The target was mouse Tudor-interacting repair regulator protein: MSTTTVPELKQISREEAMRLGPGWSHSCHAMLYAANPGQLFGRIPMRFSVLMQMRFDGLLGFPGGFVDRRFWSLEDGLNRVLGLGLGGLRLTEADYLSSHLTEGPHRVVAHLYARQLTLEQLHAVEISAVHSRDHGLEVLGLVRVPLYTQKDRVGGFPNFLSNAFVSTAKYQLLFALKVLNMMPSEKLAEALASATEKQKKALEKLLPPSS

The starting design was a minibinder of 86 residues: NMDFLQELIFIVQWFRDEIHENPDDEEEQEKIYEEFLELLAELAEKHNVNIGVNYDKSSGGVVRIYIRDRDTGDLLMSVIFRVLRR

Folding the sequences together gives this model.
Amino acid sequence: MSTTTVPELKQISREEAMRLGPGWSHSCHAMLYAANPGQLFGRIPMRFSVLMQMRFDGLLGFPGGFVDRRFWSLEDGLNRVLGLGLGGLRLTEADYLSSHLTEGPHRVVAHLYARQLTLEQLHAVEISAVHSRDHGLEVLGLVRVPLYTQKDRVGGFPNFLSNAFVSTAKYQLLFALKVLNMMPSEKLAEALASATEKQKKALEKLLPPSS
Amino acid sequence: NMDFLQELIFIVQWFRDEIHENPDDEEEQEKIYEEFLELLAELAEKHNVNIGVNYDKSSGGVVRIYIRDRDTGDLLMSVIFRVLRR
């Protein structure tokens, strides 16, 4: 497992991404998440749950994949890769969140979509995914990432961040949590700092200072 | 913990493989499930977590695992997968 798995990512606009030449590969992934209603016993359990895939190679990632732009729009390509494995859920342009470039030897622009679901809908997506014909081939199971709302706590999120992630997934998760106001930037930085191993140092270098 | 998820993945893969090798032997499947729970208990002790399991055979063998920090009670993550073919 690589000790420096957090890629450098620069954000570009959707319009700019669509003007990239044919030498660029496009990936599209979806962050599906749900808010907890929050009032089960007046206690403070979880604020959000985010769905990710547990792969047999030990890497965490979002549902999605590469889209052949010669034949598909970003949304059609994403929905084609997702198939019916997410219970017929279809992402639209309204779900578009961000595009980021990788600066490595491969020219990849990674597009992230985000859709808030109810907990019932999230459960239905999980059940549909584990019943898909592709279940168990590359994706061993699905993981809910719990985000807590207690004042001075980030809960189990720092331990979660110490796992290995596919390609851009870790950066995209942190970016989405920030821009969707699901976790303040200072709490994200705290969670990264408390995560163990060499990966937290590399990720901290990739996160821009608060603007 | 860096090793926890990889160890969990191994245990889950082992469980699925053993069930798939015994698709019609309910008694052997129960024995395999008991061993799965023992492996999870060992994993839980090693990493100082509590692990809860819900196994629903009526839905094609859907399993949900809840992992909580033993000291704080915080839910660290939950995992869902399926072991039986329809």

In the starting model, the binder met the target with two main elements. Its first helix laid Leu5, Ile9 and Val12 against a largely hydrophobic patch formed by target Met54, Leu60 and Leu140. Its third strand paired with a target strand, through backbone hydrogen bonds from binder Ser78 and Ile80 to target Arg144 and Leu142. All structures and outcomes here were computed predictions, and binding was never measured.

The first candidate combined Leu75Ile and Phe81Lys. Binder Leu75, in a loop, had rested on target Pro146 and hydrogen-bonded through its backbone to target Tyr148, while Phe81, in the binder's third strand, had grazed target Val130 and Leu140. Relative to the starting design, the candidate was predicted to bind far worse. It could not be placed on the target with confidence, so its contacts were unknown. A charge in place of an aromatic ring may have disturbed the pairing strand, although neither swap was tested alone.

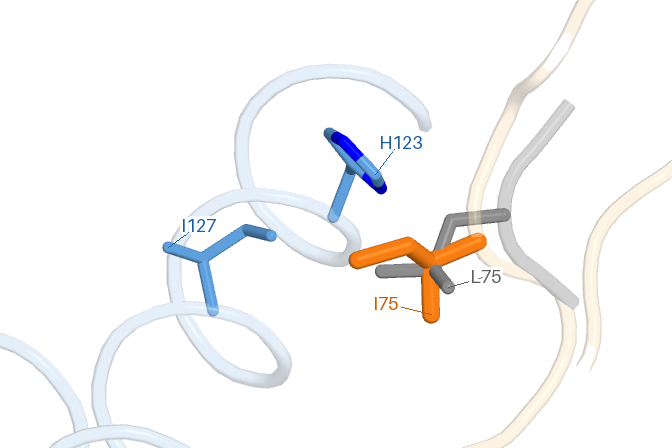
Leu75Ile is shown near target His123 and Ile127, with the old binder laid onto the new pose, the old side chain gray, the new one orange and target residues blue. Throughout, dashed lines are the polar contacts of just the one model drawn; a bond that most other predictions lack is treated as absent in the text.

The next candidate carried Asn1Glu, Leu5Tyr, Met77Ile and Ser78Val. Binder Asn1 had brushed target Asn163, and Leu5 had sat against target Met54, Leu60 and Asn163. In the binder's strand, Met77 had touched target Val143 and Phe160, and Ser78 had paired with target Arg144. Following these swaps, the target was expected to be bound worse than by the running best. The pose changed: Tyr5 lay on target Pro146 and Phe160, Ile77 made almost no contact, and Val78 lacked the backbone pairing. The tyrosine may have been too bulky for the leucine's site, but any of the swaps could have contributed.

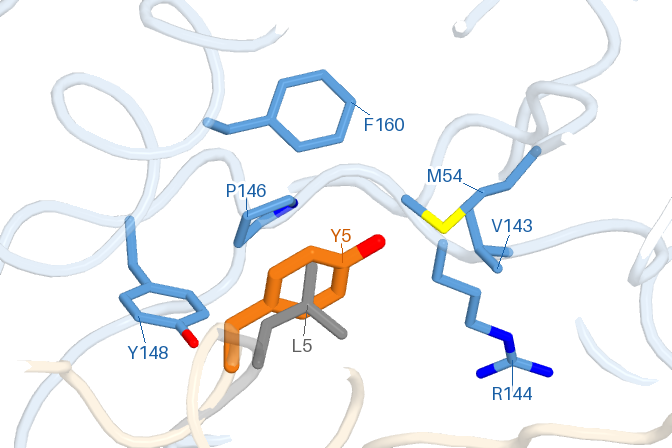
Leu5Tyr is shown with target Met54, Pro146 and Phe160, the old binder overlaid on the new pose.

Arg16Tyr and Leu76Ile came next. Arg16, on the binder's first helix, had only skimmed target His135, Gly136 and Leu140, and strand residue Leu76 had touched target Gly156. The predicted effect on binding, relative to the running best, was to improve it, and both swaps were kept. Tyr16 settled against target Phe56 and Leu140, and Ile76 against target Tyr148 and Gln150. An aromatic ring plausibly suited the hydrophobic patch better than a charged arginine, though the two contributions were not separated.

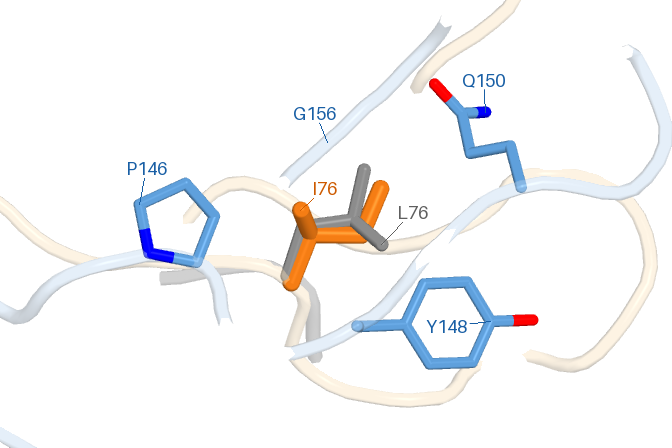
Leu76Ile is shown with target Tyr148, Gln150 and Gly156, the old binder overlaid on the new pose.

Another candidate joined Asp3Thr, Ile9Phe, Val12Met and Asp74Ile. In the binder's loops, Asp3 had hydrogen-bonded to target Ser162 and Asn163, and Asp74 had leaned on target Tyr148. On its helix, Ile9 had touched target Met54, and Val12 target Leu140. With these swaps, the modelled complex seemed far more tightly bound, and all four were carried forward. Phe9 spanned target Met54, Phe56 and Leu140, and Met12 reached both target Met54 and Leu140. Thr3 kept a hydrogen bond to target Asn163, and Ile74 stayed on target Tyr148. Fuller coverage of the hydrophobic patch was a likely reason, but no single swap could be credited.

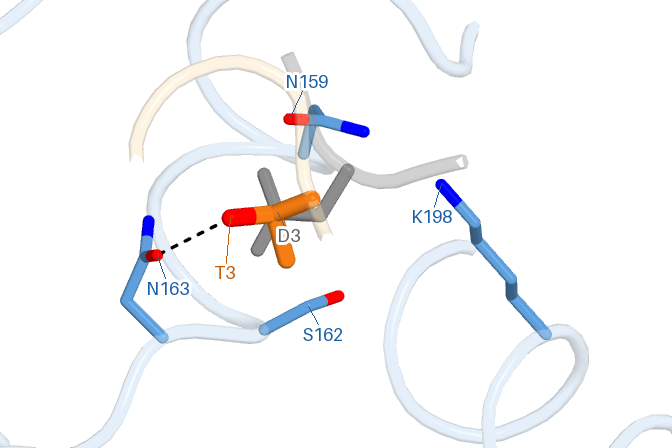
Asp3Thr is shown with target Asn159, Ser162 and Asn163.

Asn48Ser, Ile74Met, Val79Leu and Phe81Val were then made together. Binder Asn48 had grazed target Gln150, and Ile74 had touched target Tyr148. In the strand, Val79 had rested on target Met54 and Val143, and Phe81 on target Leu140. Predicted binding moved sharply downward. Each new residue kept those partners, but binder Met12 lost its hold on target Met54 and Leu140. The ring of binder Phe81 may have helped to support the helix over the patch, an inference that the accompanying swaps left uncertain.

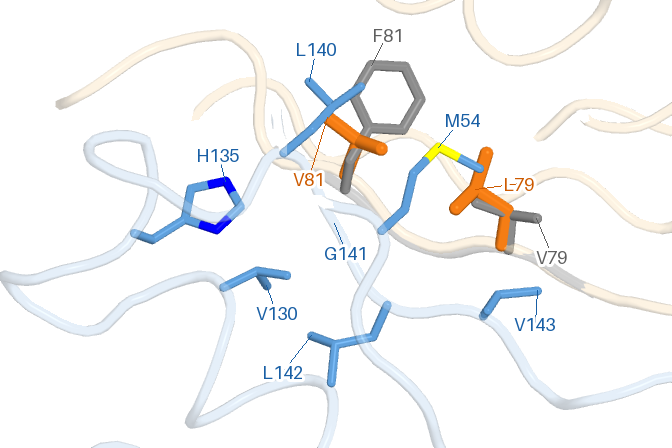
Val79Leu and Phe81Val are shown with target Met54, Leu140 and Val143.

Ile74Val and Ile76Glu replaced two isoleucines that had both touched target Tyr148, with Ile76 also reaching target Gln150. Relative to the running best, this candidate was predicted to bind about the same, and it was not kept. Val74 only brushed target Arg47, while Glu76 hydrogen-bonded to the backbone of target Gly155. New contacts may have offset the lost packing, or that packing may have mattered little.

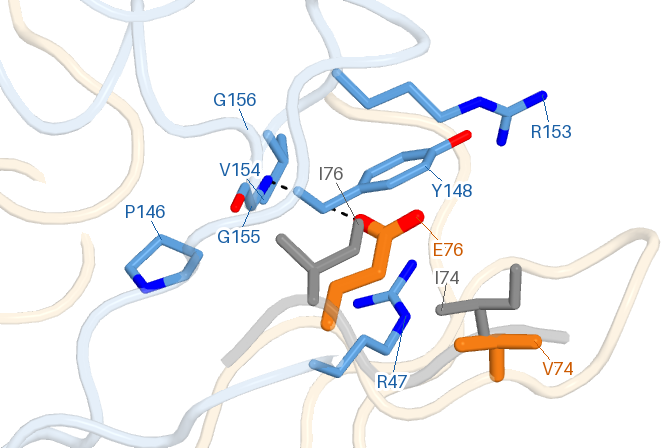
Ile76Glu and Ile74Val are shown with target Arg47, Tyr148 and Gly155.

Phe10Lys changed a position on the first helix that had no stable contact with the target. Following this swap, the target was expected to be bound better than by the running best, and Lys10 was retained. The lysine made no stable contact either, so the interface did not explain the gain. A charged, helix-compatible residue may simply have suited this position better than an aromatic one.

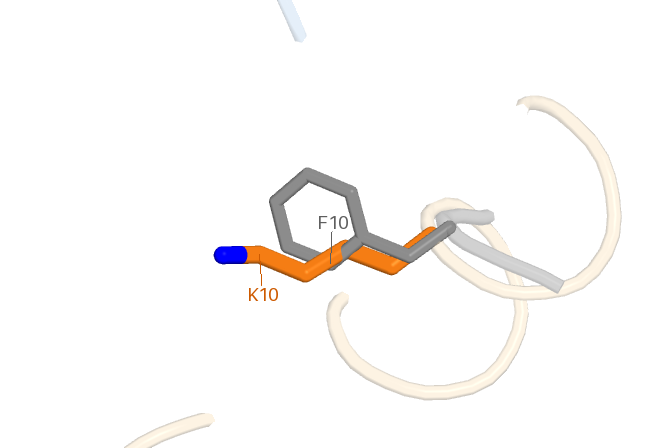
Phe10Lys is shown, with no target residue close enough to draw.

Gln13Lys was paired with Val79Phe. Binder Gln13 had lain against target Phe56, and Val79 against target Met54 and Val143. What this candidate did to computed binding was essentially nothing, and the running best stood. Both new side chains kept the same partners, suggesting that binder position 79 had room for a larger hydrophobic group but gained little from it.

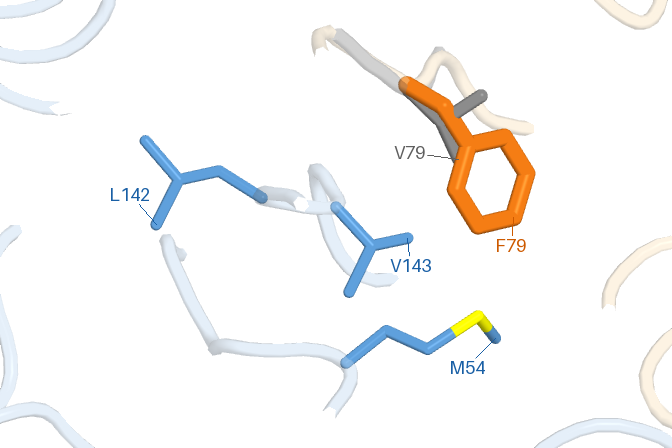
Val79Phe is shown with target Met54, Leu142 and Val143.

Phe9Val, Met12Asn, Gln13Met and Tyr16Trp all fell on the first helix. Binder Phe9 had covered target Met54, Arg55, Phe56 and Leu140, and binder Met12, Gln13 and Tyr16 had each shared part of that surface. With these swaps, the modelled complex seemed far more loosely bound. Val9 touched only target Met54, Asn12 and Trp16 made glancing contacts, and Met13 stayed on target Phe56. A smaller side chain at position 9 and a polar one at 12 probably uncovered the patch, though the individual costs were unresolved.

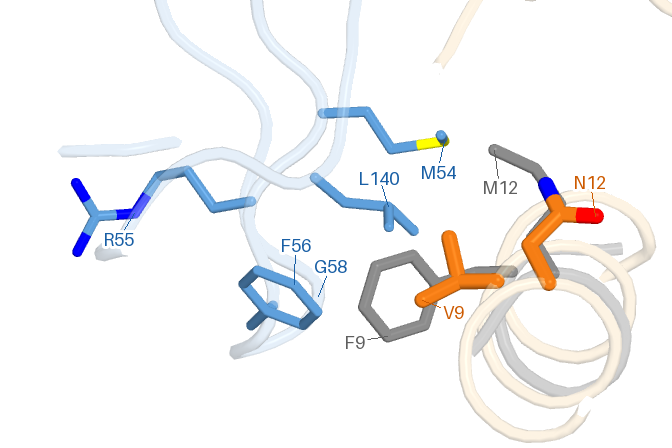
Phe9Val and Met12Asn are shown with target Met54, Phe56 and Leu140.

Thr3Asn and His47Tyr followed. Binder Thr3 had touched target Ser162 and hydrogen-bonded to target Asn163, whereas His47, on the binder's second helix, had no lasting contact. Predicted binding moved in neither direction, and the swaps were dropped. Asn3 hydrogen-bonded to target Ser162 and the backbone of target Asn159, and Tyr47 remained off the interface. One small polar residue apparently could stand in for another at position 3.

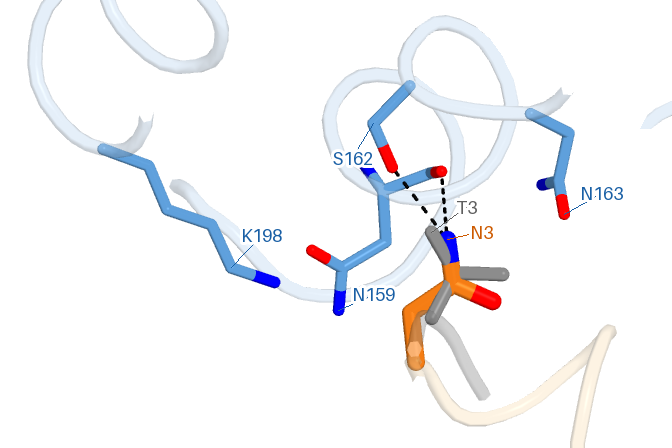
Thr3Asn is shown with target Asn159, Ser162 and Asn163.

Met77Tyr and Ser78Phe placed two rings in the third strand, where Met77 had touched target Pro146 and Ser78 had paired with target Arg144. Relative to the running best, the candidate was predicted to bind about equally well, and it was set aside. Tyr77 reached target Val143, Val154, Gly155 and Phe160. Phe78 lay on target Glu126 and Arg144 and preserved the backbone pairing. Binder Thr3, Phe4 and Leu5 each lost a contact, which may have cancelled the added packing.

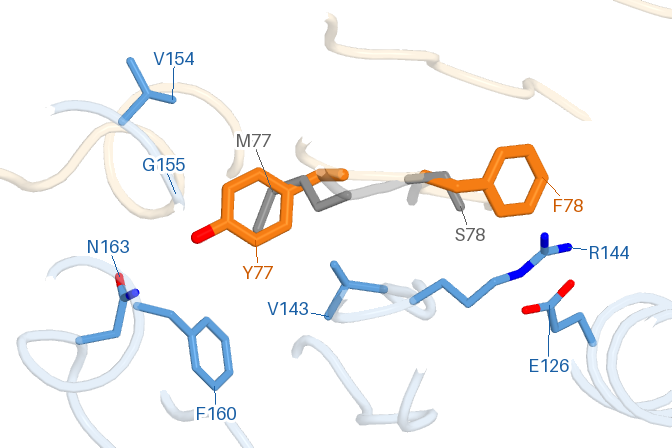
Met77Tyr and Ser78Phe are shown with target Glu126, Val143, Arg144 and Phe160.

The next candidate combined Met2Leu, Phe9Trp, Thr72Ser and Ile76Val. Binder Met2 had made no stable contact, Phe9 had covered the hydrophobic patch, loop residue Thr72 had hydrogen-bonded to target Tyr148, and Ile76 had touched target Tyr148 and Gln150. Following these swaps, the target was expected to be bound about as well as by the running best, which stayed in place. Trp9 extended to target Gly58, Leu59 and Leu60 and hydrogen-bonded to the backbone of target Arg55. Binder Asp69, Ser72 and Val76 loosened or lost contact with target Tyr148, so gains and losses perhaps balanced.

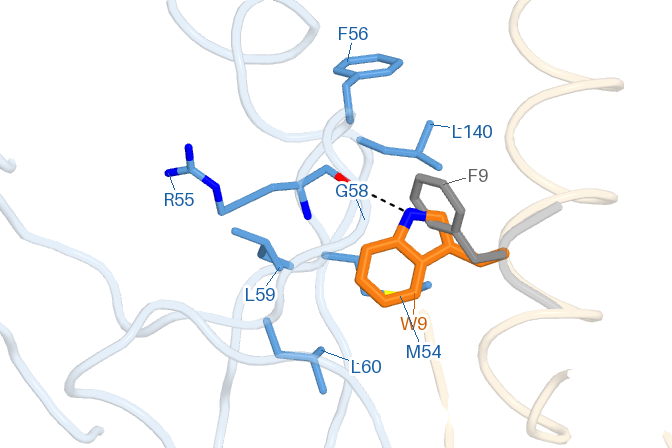
Phe9Trp is shown with target Met54, Arg55, Gly58 and Leu60.

Met12Tyr was tried alone, at the helix position that had bridged target Met54 and Leu140. Its predicted effect on binding, relative to the running best, was to reduce it. Tyr12 touched target Leu140 and hydrogen-bonded to its backbone but no longer reached target Met54, and binder Phe9 shifted off target Arg55 and Phe56. The rigid ring probably fitted beside Phe9 less well than a flexible methionine did.

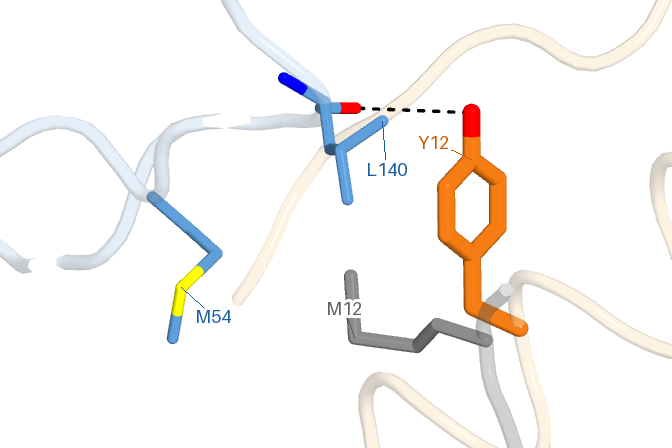
Met12Tyr is shown with target Met54 and Leu140.

Ser59Thr altered a binder loop residue whose backbone had hydrogen-bonded to target His131. With this swap, the modelled complex seemed just as tightly bound, and serine was retained. Thr59 made the same bond, as was reasonable for a contact that did not use the binder's side chain.

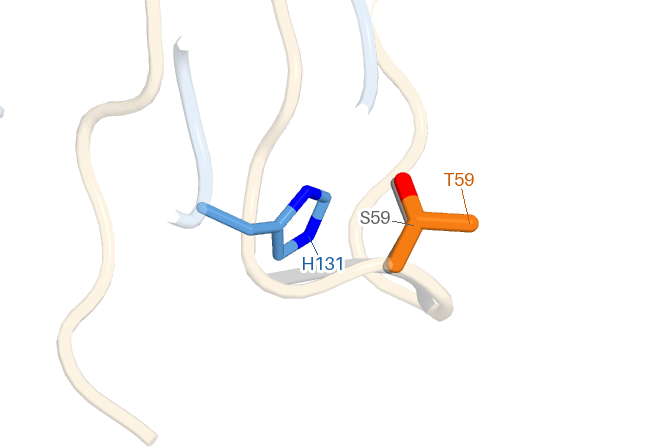
Ser59Thr is shown with target His131.

Asn1Gly removed the binder's first side chain, which had only grazed target Ala202. Predicted binding stayed about level, and the swap was not adopted. Gly1 had no stable contact, suggesting that this terminal residue contributed little.

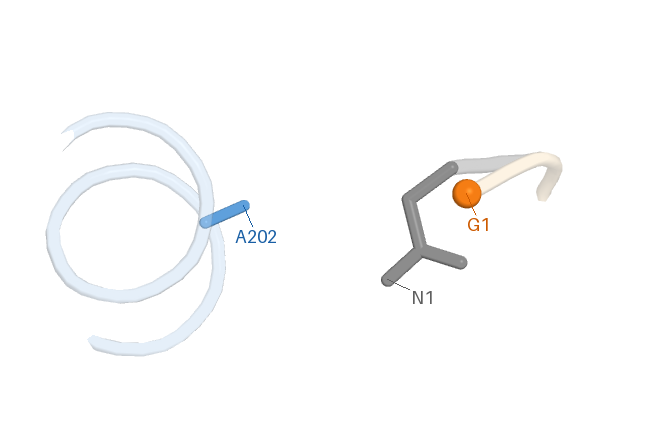
Asn1Gly is shown with target Ala202.

Ile19Met, on the first helix, came with Arg68Tyr, on the second strand. Neither old residue had made lasting contact with the target. Relative to the running best, the pair was predicted to bind slightly better, and both swaps were kept. The new residues also stayed off the target, leaving the small gain unexplained by contacts.

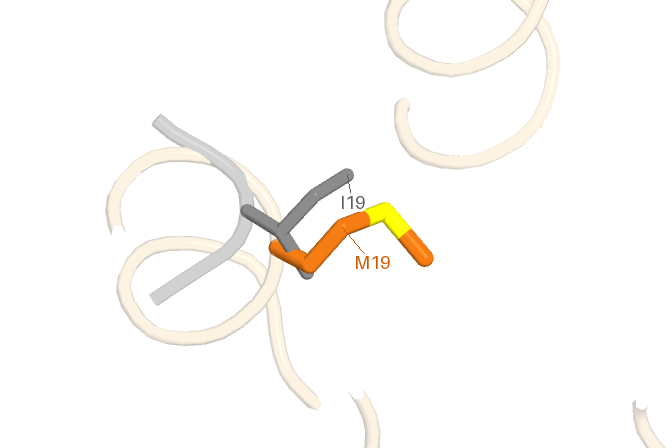
Ile19Met is shown, with no target residue near enough to draw.

Phe9Trp and Thr72Ser were then tried as a pair. Binder Phe9 had touched target Met54, Arg55, Phe56, Gly58 and Leu140, and Thr72 had hydrogen-bonded to target Tyr148. Following these swaps, the target was expected to be bound about as well as by the running best, and neither was kept. Ser72 preserved the hydrogen bond. Trp9 gained target Leu59, Leu60 and a bond to the backbone of target Arg55, but gave up target Phe56 and Leu140, apparently an even trade.

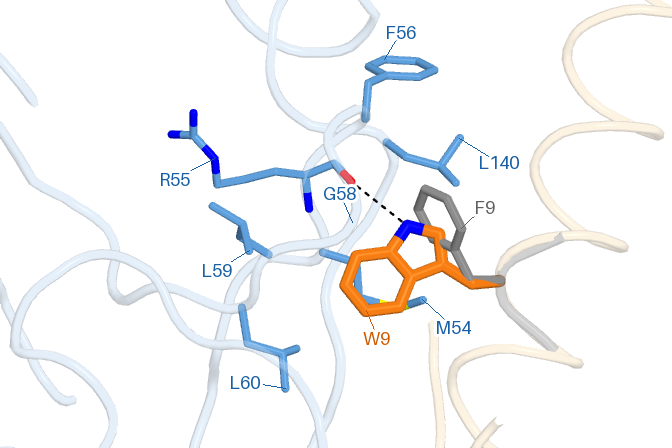
Phe9Trp is shown with target Arg55, Phe56, Leu59, Leu60 and Leu140.

The best design overall was the candidate that added Ile19Met and Arg68Tyr: NMTFLQELFKIMQWFYDEMHENPDDEEEQEKIYEEFLELLAELAEKHNVNIGVNYDKSSGGVVRIYIYDRDTGILIMSVIFRVLRR

It also carried Asp3Thr, Ile9Phe, Phe10Lys, Val12Met, Arg16Tyr, Asp74Ile and Leu76Ile. It was predicted to bind far better than the starting design, and its interface was modelled with confidence.

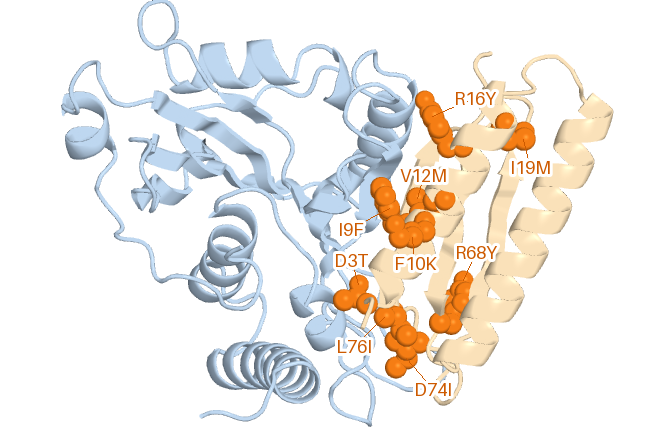
The whole final complex is shown with the target pale blue, the binder pale orange and the side chains that differ from the start as orange spheres.

Taken together, the predictions favored a binder helix that covered target Met54, Phe56, Leu60 and Leu140 with well-fitted hydrophobic side chains. That meant leucine at binder position 5, a large aromatic at 9, flexible methionine at 12 and tyrosine at 16, although only position 12 among these was tested alone. They also favored a third strand paired with target Leu142 and Arg144 through the backbone of binder positions 78 and 80, with a hydrophobic residue at 79 and phenylalanine at 81. The edges were more permissive: a small hydrogen-bonding residue served at binder position 3, and positions 72, 74 and 76 near target Tyr148 accepted alternatives. Away from the contacts, lysine was preferred to phenylalanine at binder position 10.

The predictions disfavored tyrosine at binder position 12, as well as combinations that replaced Phe81, put tyrosine at 5, or made 9 small and 12 polar. Extra bulk along binder positions 77 to 79 brought no predicted benefit, even where it added contacts.